Researcher: The target is a DUF306 domain-containing protein from Spirosoma: MKTGIIAILAMMLCFGCEQAQDSPSTITDPQQLLGDWRLINPASSFKTTLSVGIDQPSGGTVSGIYSLKFTGDAAVNTYITTALLVNSATGSIDVSAITTTKVAGSPDAMLFEQSYYTKLKAATRYELTSPNTLRLYSGSSTSDRLIFEKLN

The starting binder is a nanobody, numbered sequentially along its chain: QVQLVESGGGPVEAGGSLRLSCAASGRTLENYNVAWFRQAPGKEREFLSVLFARFTTASIADSVKGRFTMSRDPAKITVYLQMNGLKPEDTAVYYCAAAPRGELGSYYYTEEGYDWGQGTQVTVSS

In silico complex, binder last:
């Protein structure tokens, strides 16, 4: 009897629905933040990078908080700070005061760098819009966001 | 430095509830990380919870998760610690602590970097 073939075709259509339901939870996985990123917004000729690593402070008492180390090159200086991932489900972060080198550069490069530090320090939320695109927001304005592309 | 005033402590029966309040003299706590600690007699100060500046959901220590919650009023003048299901081992002096945003880093659970209130006594009878 050939009637069973039609039933098999109907079951194949359900696979697409299962695939579509998994995307949002995997994008917020904090391990996908780890690695090296290049700033693409705001756009400039200045090299600006973000390297995300694990910071492992002893004595943490709250499960679900992850301590990350942020390092990189701004336009003129290098920098380091700690970022606490306060809630990975919402992408909530808290960025500490930034320690930098103190090298002088051109006025335009130093202005761009200070703007970058201001936005990085103000970030309260991250978003992985793809495995290769990271966005950091201060919570009020899209014009204050930082957009990074993963380095290969 | 910020000056903090705690209130709402006192005696309570086991199984009961208590709500502690913390406010800064003459200012809001909007741009402050605010934490609650407690210290039982002869013990080290114990971290309980922190509400990071600009966040609405507090982070609660695993030891009191499910019983204690922390919040900030909408005007961000007062921070609260709600304590439910109180036990005799919760007897302690409870401290509010505050630090400007960005100054704690990974050390949110330690005493370093905070300005402290005088504390309020909570006594849970069996």
């Amino acid at each position: 009897m050939k009637t069973g073939i039609i039933a098999i075709l109907a079951m194949m259509l359900c696979f697409g629905c299962e695939q579509a339901q998994d995307s949002p939870s995997t994008i917020t996985d904090p391990q996908q933040l780890l690695g090296d990123w290049r700033l693409i917004n705001p756009a400039s000729s200045f090299k600006t990078t973000l390297s995300v690593g694990i910071d492992q402070p002893s004595g943490g008492t709250v499960s679900g908080i992850y301590s990350l180390k942020f390092t990189g090159d701004a336009a003129v200086n290098t920098y380091i700070t700690t970022a606490l991932l306060v809630n990975s489900a919402t992408g909530s972060i808290d960025v500490s005061a930034i320690t930098t080198t103190k090298v002088a550069g051109s006025p335009d490069a130093m202005l761009f760098e200070q703007s970058y530090y201001t936005k990085l320090k103000a970030a309260t939320r991250y978003e992985l819009t793809s495995p290769n695109t990271l966005r950091l927001y201060s919570g009020s304005s899209t014009s204050d966001r930082l957009i990074f592309e993963k380095l290969n | 430095q910020v000056q903090l005033v705690e209130s709402g402590g006192g005696p309570v029966e086991a199984g009961g509830s208590l709500r502690l309040s913390c406010a800064a003299s003459g200012r809001t706590l909007e741009n402050y990380n605010v934490a609650w600690f407690r210290q039982a007699p002869g013990k080290e100060r114990e971290f309980l919870s922190v509400l990071f500046a600009r966040f609405t959901t507090a982070s609660i220590a695993d030891s009191v998760k499910g019983r204690f919650t922390m919040s900030r009023d909408p005007a961000k003048i007062t921070v609260y610690l709600q304590m439910n299901g109180l036990k005799p081992e919760d007897t302690a002096v409870y401290y509010c602590a505050a630090a400007p945003r960005g100054e704690l880093g990974s050390y949110y659970y330690t005493e370093e970097g905070y300005d402290w209130g005088q504390g309020t006594q909570v006594t849970v009878s069996s």

Modeller: All structures and binding effects here are inferred by computation, not observed.

Researcher: Is the F52Y+R54G+F55L mutant predicted to bind more strongly than the starting nanobody?

Modeller: No, far more weakly, so the start remains the incumbent. In the binder's CDR2, F52 lies against target L84, V86 and D94, R54 against target T124, and F55 against target V86, S92, I93 and T124. The mutant has no reliable pose. An added hydroxyl and smaller side chains may fit this partly nonpolar surface poorly, but the swaps cannot be judged separately.

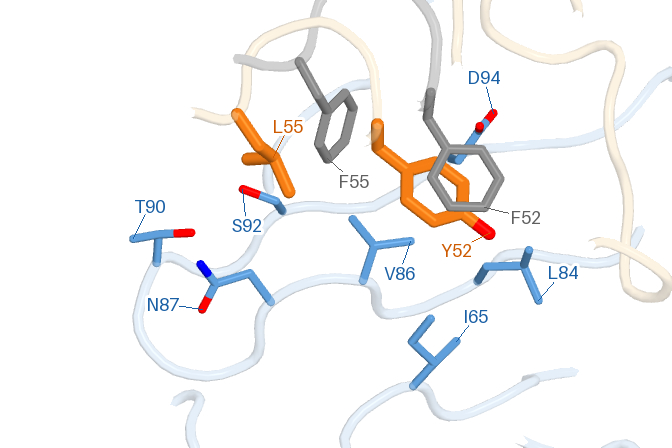
F52Y and F55L near target L84, V86 and S92, with old side chains gray, new ones orange and target residues blue. The close-ups each come from a single predicted structure, whose polar contacts are dashed; some don't hold up in repeat predictions, and the text doesn't count them.

Researcher: Is the interaction likely to be reinforced by F52M+S106N?

Modeller: No, it is predicted to be undermined, and the incumbent stays. Flexible methionine replaces the flat ring of binder F52, while asparagine replaces a CDR3 serine that hydrogen-bonds to target D55 and S67. Either could be costly, but the mutant's placement is too uncertain to tell.

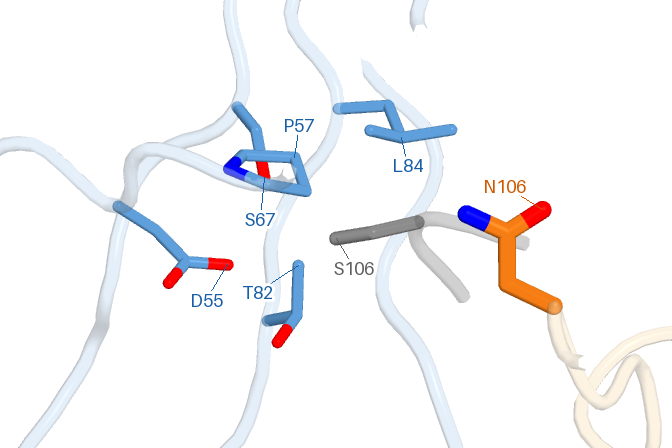
S106N overlaid on the earlier pose, near target D55 and S67.

Researcher: How would binding shift if the binder took on F55V+S106Y+Y109H?

Modeller: It is expected to strengthen, making this the new incumbent. Binder V55 keeps only the contact with target S92. Y106 gives up serine's hydrogen bonds and grazes target P57, S58, S67 and L84. In CDR3, H109 hydrogen-bonds to the backbone of target S58, whereas tyrosine rested on target G59 and G60. Binder G105 also loses its backbone bond to target S96. These contacts do not readily explain the gain.

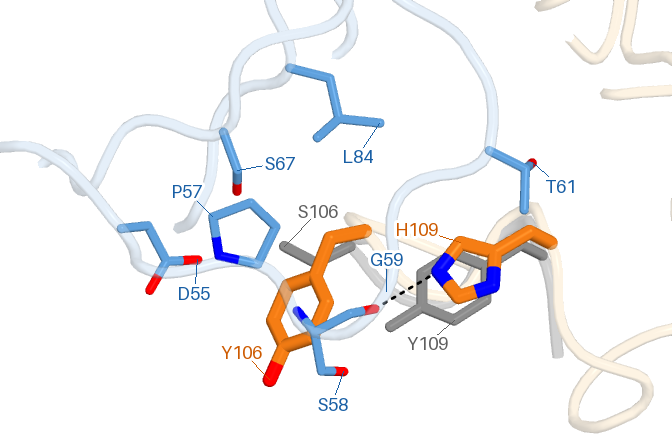
S106Y and Y109H near target P57, S58, G59 and L84.

Researcher: Tell me what N33Q+R54G does to affinity.

Modeller: It raises predicted affinity, and both swaps carry forward. In CDR1, N33 brushes target D94, while Q33 makes no lasting contact. Removing the binder's R54 side chain leaves only a faint touch on target T124. Elsewhere, binder Y108 trades target L84 for V62, and binder R101 loses its bonds to the backbone of target K121 and A123. The reason for the gain is unclear, but the arginine at 54 appears dispensable.

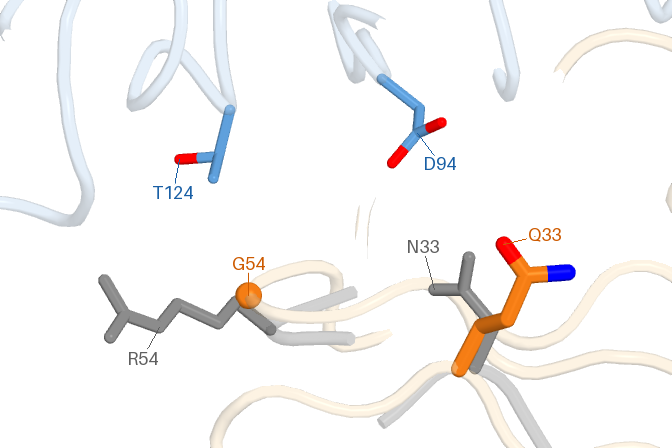
N33Q and R54G with target D94 and T124.

Researcher: Say Y106F+Y108R goes into the binder. Gain, loss, or no real change?

Modeller: A large predicted loss. In the incumbent's CDR3, Y106 now rests on target P57 and L84, and Y108 on target V62 and I65. The mutant sits differently: F106 takes over target V62 and I65 alongside L84, and R108 only skims target T82. Despite some new contacts, binder D62 loses its bonds to the backbone of target T61 and S63, and binder G102 its bond to target A97. A charge at 108 plausibly suits the nonpolar patch poorly, though neither swap is isolated.

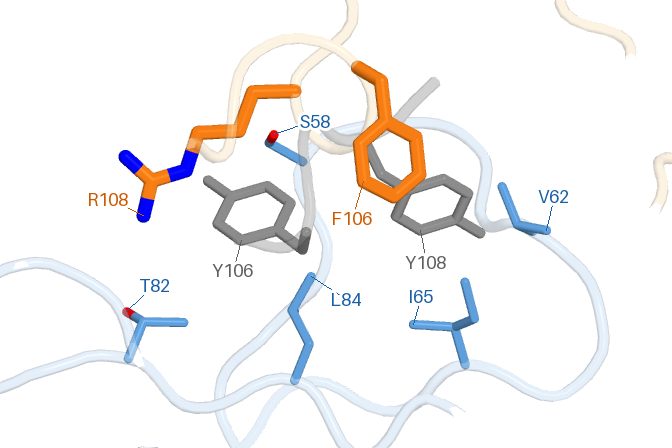
Y106F and Y108R near target V62, I65, T82 and L84, with the old binder overlaid on the new pose.

Researcher: Pick the word for the binding of F52Y+Y106V+Y108V: stronger or weaker?

Modeller: Weaker, by a wide predicted margin, with no dependable pose. The binder's original rings cover target P57, V62, I65, L84 and V86. Valine is nonpolar but probably too short to replace either tyrosine, and the hydroxyl added at 52 may also interfere.

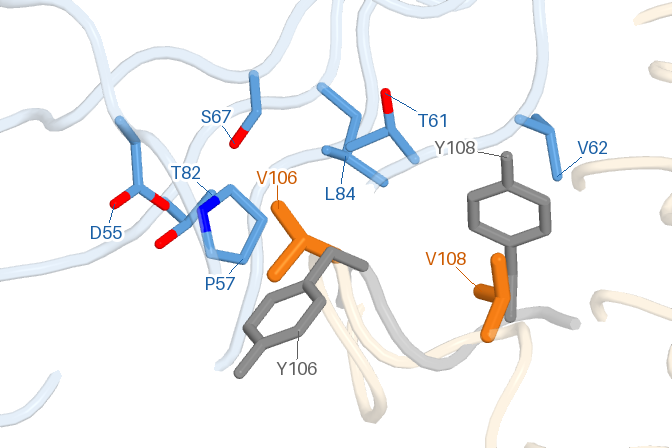
Y106V and Y108V near target P57, V62 and L84.

Researcher: Is F52I+G105I+Y106A a stronger binder than the incumbent?

Modeller: No, it is modelled as much weaker, and its position is unresolved. The binder loses the rings at 52 and 106, both of which meet target L84. It also gains bulk at CDR3 position 105, where glycine lightly touches target L84 and S96. Lost packing and crowding are both possible causes.

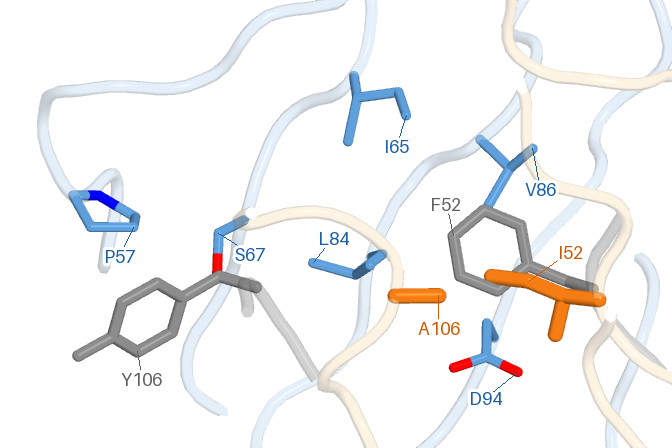
F52I and Y106A overlaid on the earlier pose, near target P57, L84 and V86.

Researcher: Is T57S+Y108S+H109Y likely to reinforce the interaction?

Modeller: No, it is predicted to undermine it severely. In the incumbent, T57 of CDR2 just reaches target N87, Y108 covers target V62 and I65, and H109 leans on target T61. No trustworthy pose emerges for the mutant. Small, polar serine at 108 would leave nonpolar surface uncovered, which makes it a suspect without clearing the other swaps.

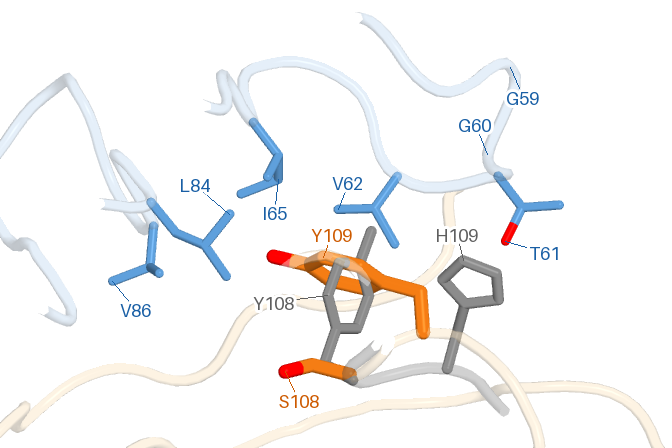
Y108S and H109Y near target T61, V62 and I65.

Researcher: How would binding shift with G102Y+G105E+Y108V?

Modeller: It is expected to weaken sharply, leaving no convincing pose. G102 in the binder's CDR3 hydrogen-bonds backbone to backbone with target A97, a close approach that tyrosine could obstruct. Glutamate at 105 would also bring charge near target L84, and valine at 108 offers less surface to target V62 and I65.

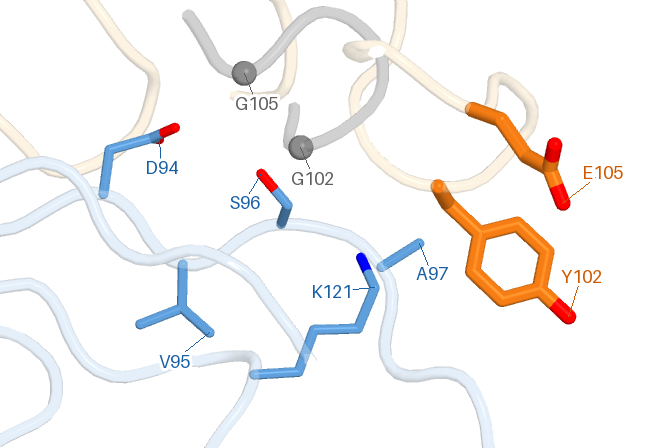
G102Y and G105E overlaid on the earlier pose, near target D94, S96 and A97.

Researcher: Tell me what F52P+V55F+H109Y does to affinity.

Modeller: It greatly lowers computed affinity, and the new contacts cannot be assigned. The swaps at 55 and 109 restore the binder's starting residues, replacing valine against target S92 and histidine against target T61. Proline at 52 removes the ring over target L84 and V86 and could distort CDR2, though the reversions may contribute too.

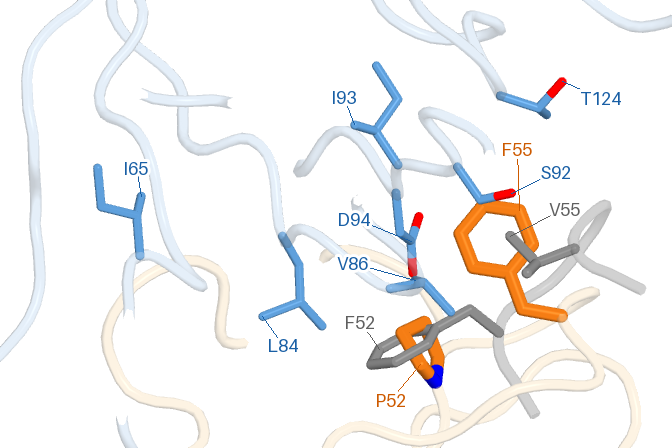
F52P and V55F near target L84, V86 and S92.

Researcher: Say the binder carries S59N+Y108L. Gain, loss, or no real change?

Modeller: A heavy predicted loss, without a settled pose. Binder S59, in CDR2, and Y108 both contact target V62, and Y108 also meets target I65. Leucine keeps nonpolar character, so the ring's shape may matter, or the larger asparagine may crowd target V62.

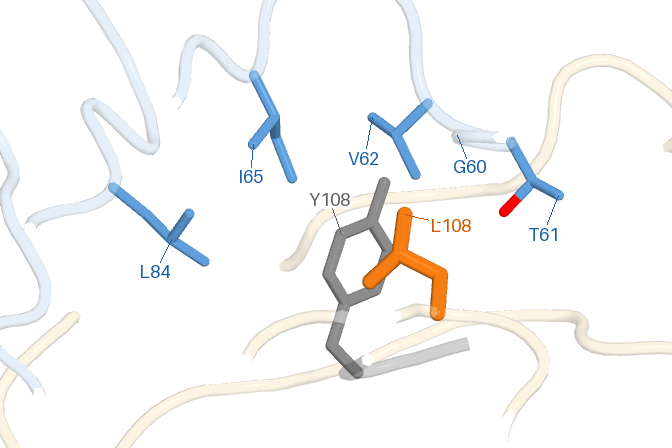
Y108L overlaid on the earlier pose, near target V62 and I65.

Researcher: Which word fits the binding of G102D: stronger or weaker?

Modeller: Far weaker in the prediction, and this time a single swap is responsible. The mutant cannot be placed reliably, so the reason is an inference. Glycine probably lets the binder's backbone reach target A97, whereas aspartate adds bulk, restricts the loop and brings negative charge toward target D94.

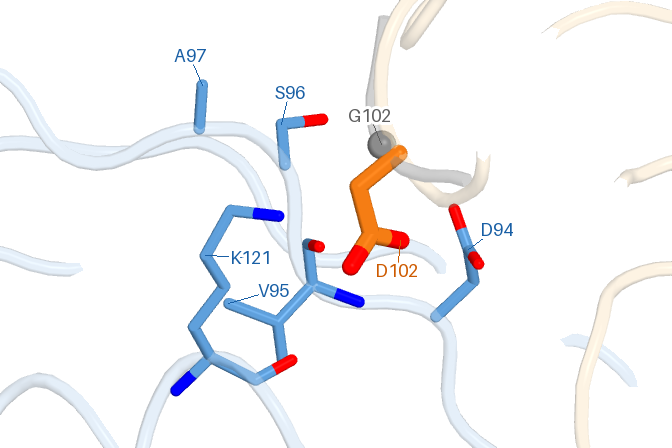
G102D overlaid on the earlier pose, near target D94, S96 and A97.

Researcher: Is the S59P mutant a stronger binder than the incumbent?

Modeller: No, it is computed to be much weaker. Proline keeps serine's contact with target V62 and adds I65, while binder T57 gains a hydrogen bond to target N87 and binder Y108 reaches target L84. However, the binder's framework residue D62 loses its hydrogen bonds to target T61 and S63. Proline may constrain the backbone leading to D62, whose bonds seem worth more than the added contacts.

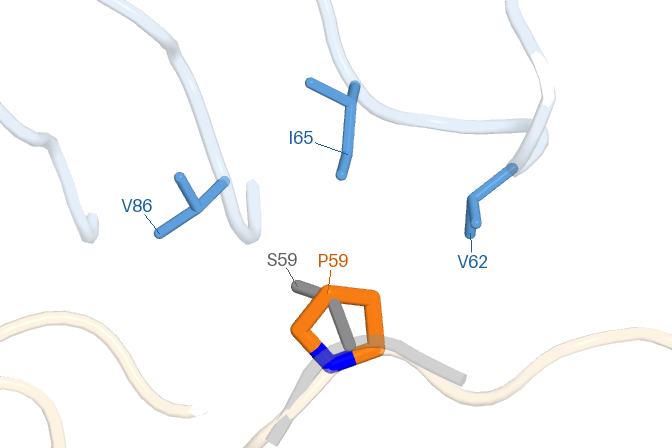
S59P with target V62, I65 and V86.

Researcher: Is the interaction likely to be reinforced by R101K?

Modeller: Yes, it is predicted to be reinforced, and this mutant becomes the incumbent. Binder R101, in CDR3, forms a salt bridge with target D94 in the starting design, but by now only grazes target K121 through T124. Lysine restores that bridge, hydrogen-bonds to the backbone of target V95 and K121, and lies against target A122. Its compact charged tip probably fits among these oxygens better than arginine's broad one.

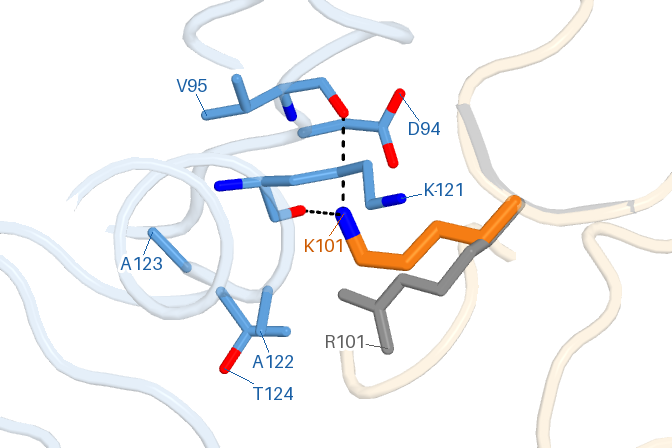
R101K near target D94, V95, K121 and A122, with the old binder overlaid on the new pose.

Researcher: How would binding shift if the binder took on K101Y?

Modeller: It is expected to weaken drastically, so lysine stays. The mutant has no credible pose. Tyrosine cannot form the salt bridge to target D94, and its ring is unlikely to reproduce lysine's bonds to target V95 and K121. Taken with arginine's result, this suggests that both charge and shape matter.

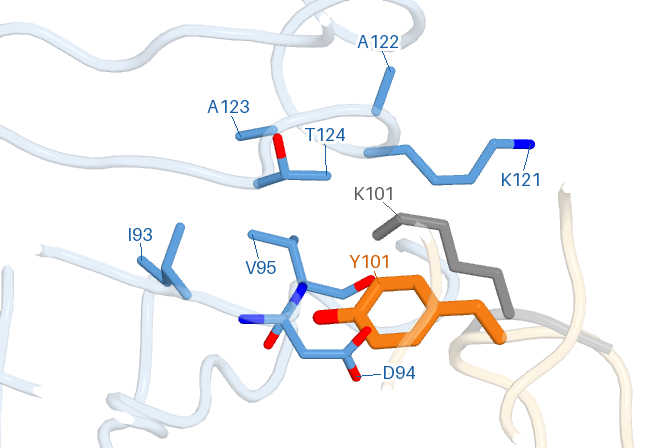
K101Y overlaid on the earlier pose, near target D94, V95 and K121.

Researcher: Tell me what F52I+S59G does to affinity.

Modeller: It lowers predicted affinity steeply, leaving the pose uncertain. Binder F52 now spans target I65, L84, V86 and D94, a surface that branched isoleucine may not cover. Glycine at 59 removes the side chain beside target V62 and may loosen the backbone. Their shares cannot be separated.

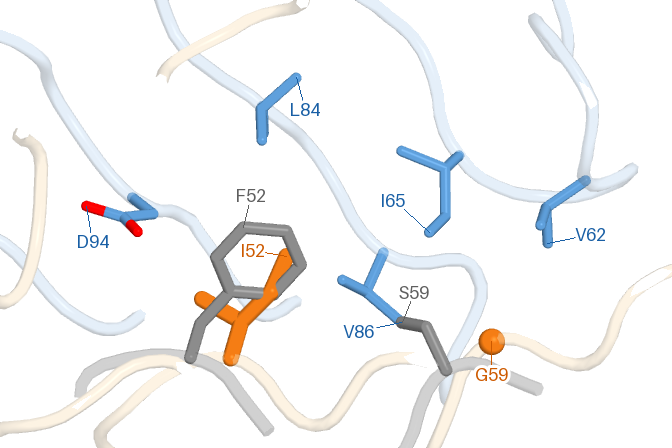
F52I and S59G near target V62, I65, L84 and V86.

Researcher: Which design is best overall?

Modeller: The one carrying N33Q+R54G+F55V+R101K+S106Y+Y109H, which has a confidently modelled interface and is predicted to bind far better than the start: QVQLVESGGGPVEAGGSLRLSCAASGRTLENYQVAWFRQAPGKEREFLSVLFAGVTTASIADSVKGRFTMSRDPAKITVYLQMNGLKPEDTAVYYCAAAPKGELGYYYHTEEGYDWGQGTQVTVSS

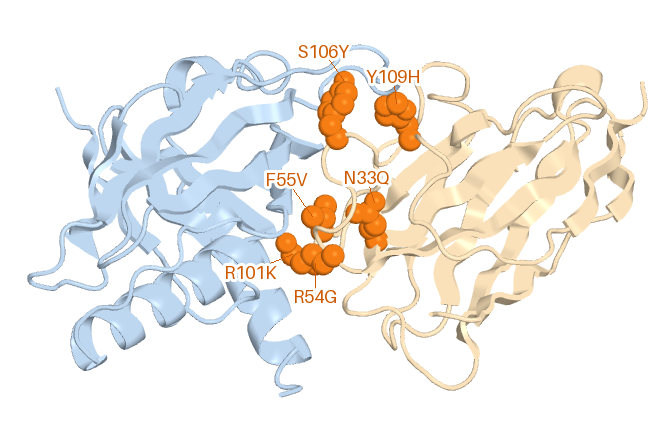
The final complex, with the target pale blue, the binder pale orange and side chains that differ from the start as orange spheres.

Researcher: What does this target want from a binder?

Modeller: The predictions favor aromatic rings over its nonpolar surface: binder F52 on target I65, L84 and V86, Y108 on target V62 and I65, and Y106 on target P57 and L84, where it also hydrogen-bonds to target Q56 and G60. Every mutant replacing one of these rings fares worse, although always alongside other swaps.

They also favor closely fitted polar contacts: lysine at binder 101 for target D94 and the nearby backbone, glycine at 102 against target A97, and serine at 59, which appears to leave binder D62 free to bond with target T61 and S63. Around these, binder F47 meets target V62, V55 meets target V86 and S92, and H109 meets target G59 and T61, though their individual value is untested.

The clearest things to avoid are tyrosine at binder 101, aspartate at 102 and proline at 59, each predicted to be very costly alone. Extra packing appears to be a poor trade when it disturbs the backbone hydrogen bonds between binder and target.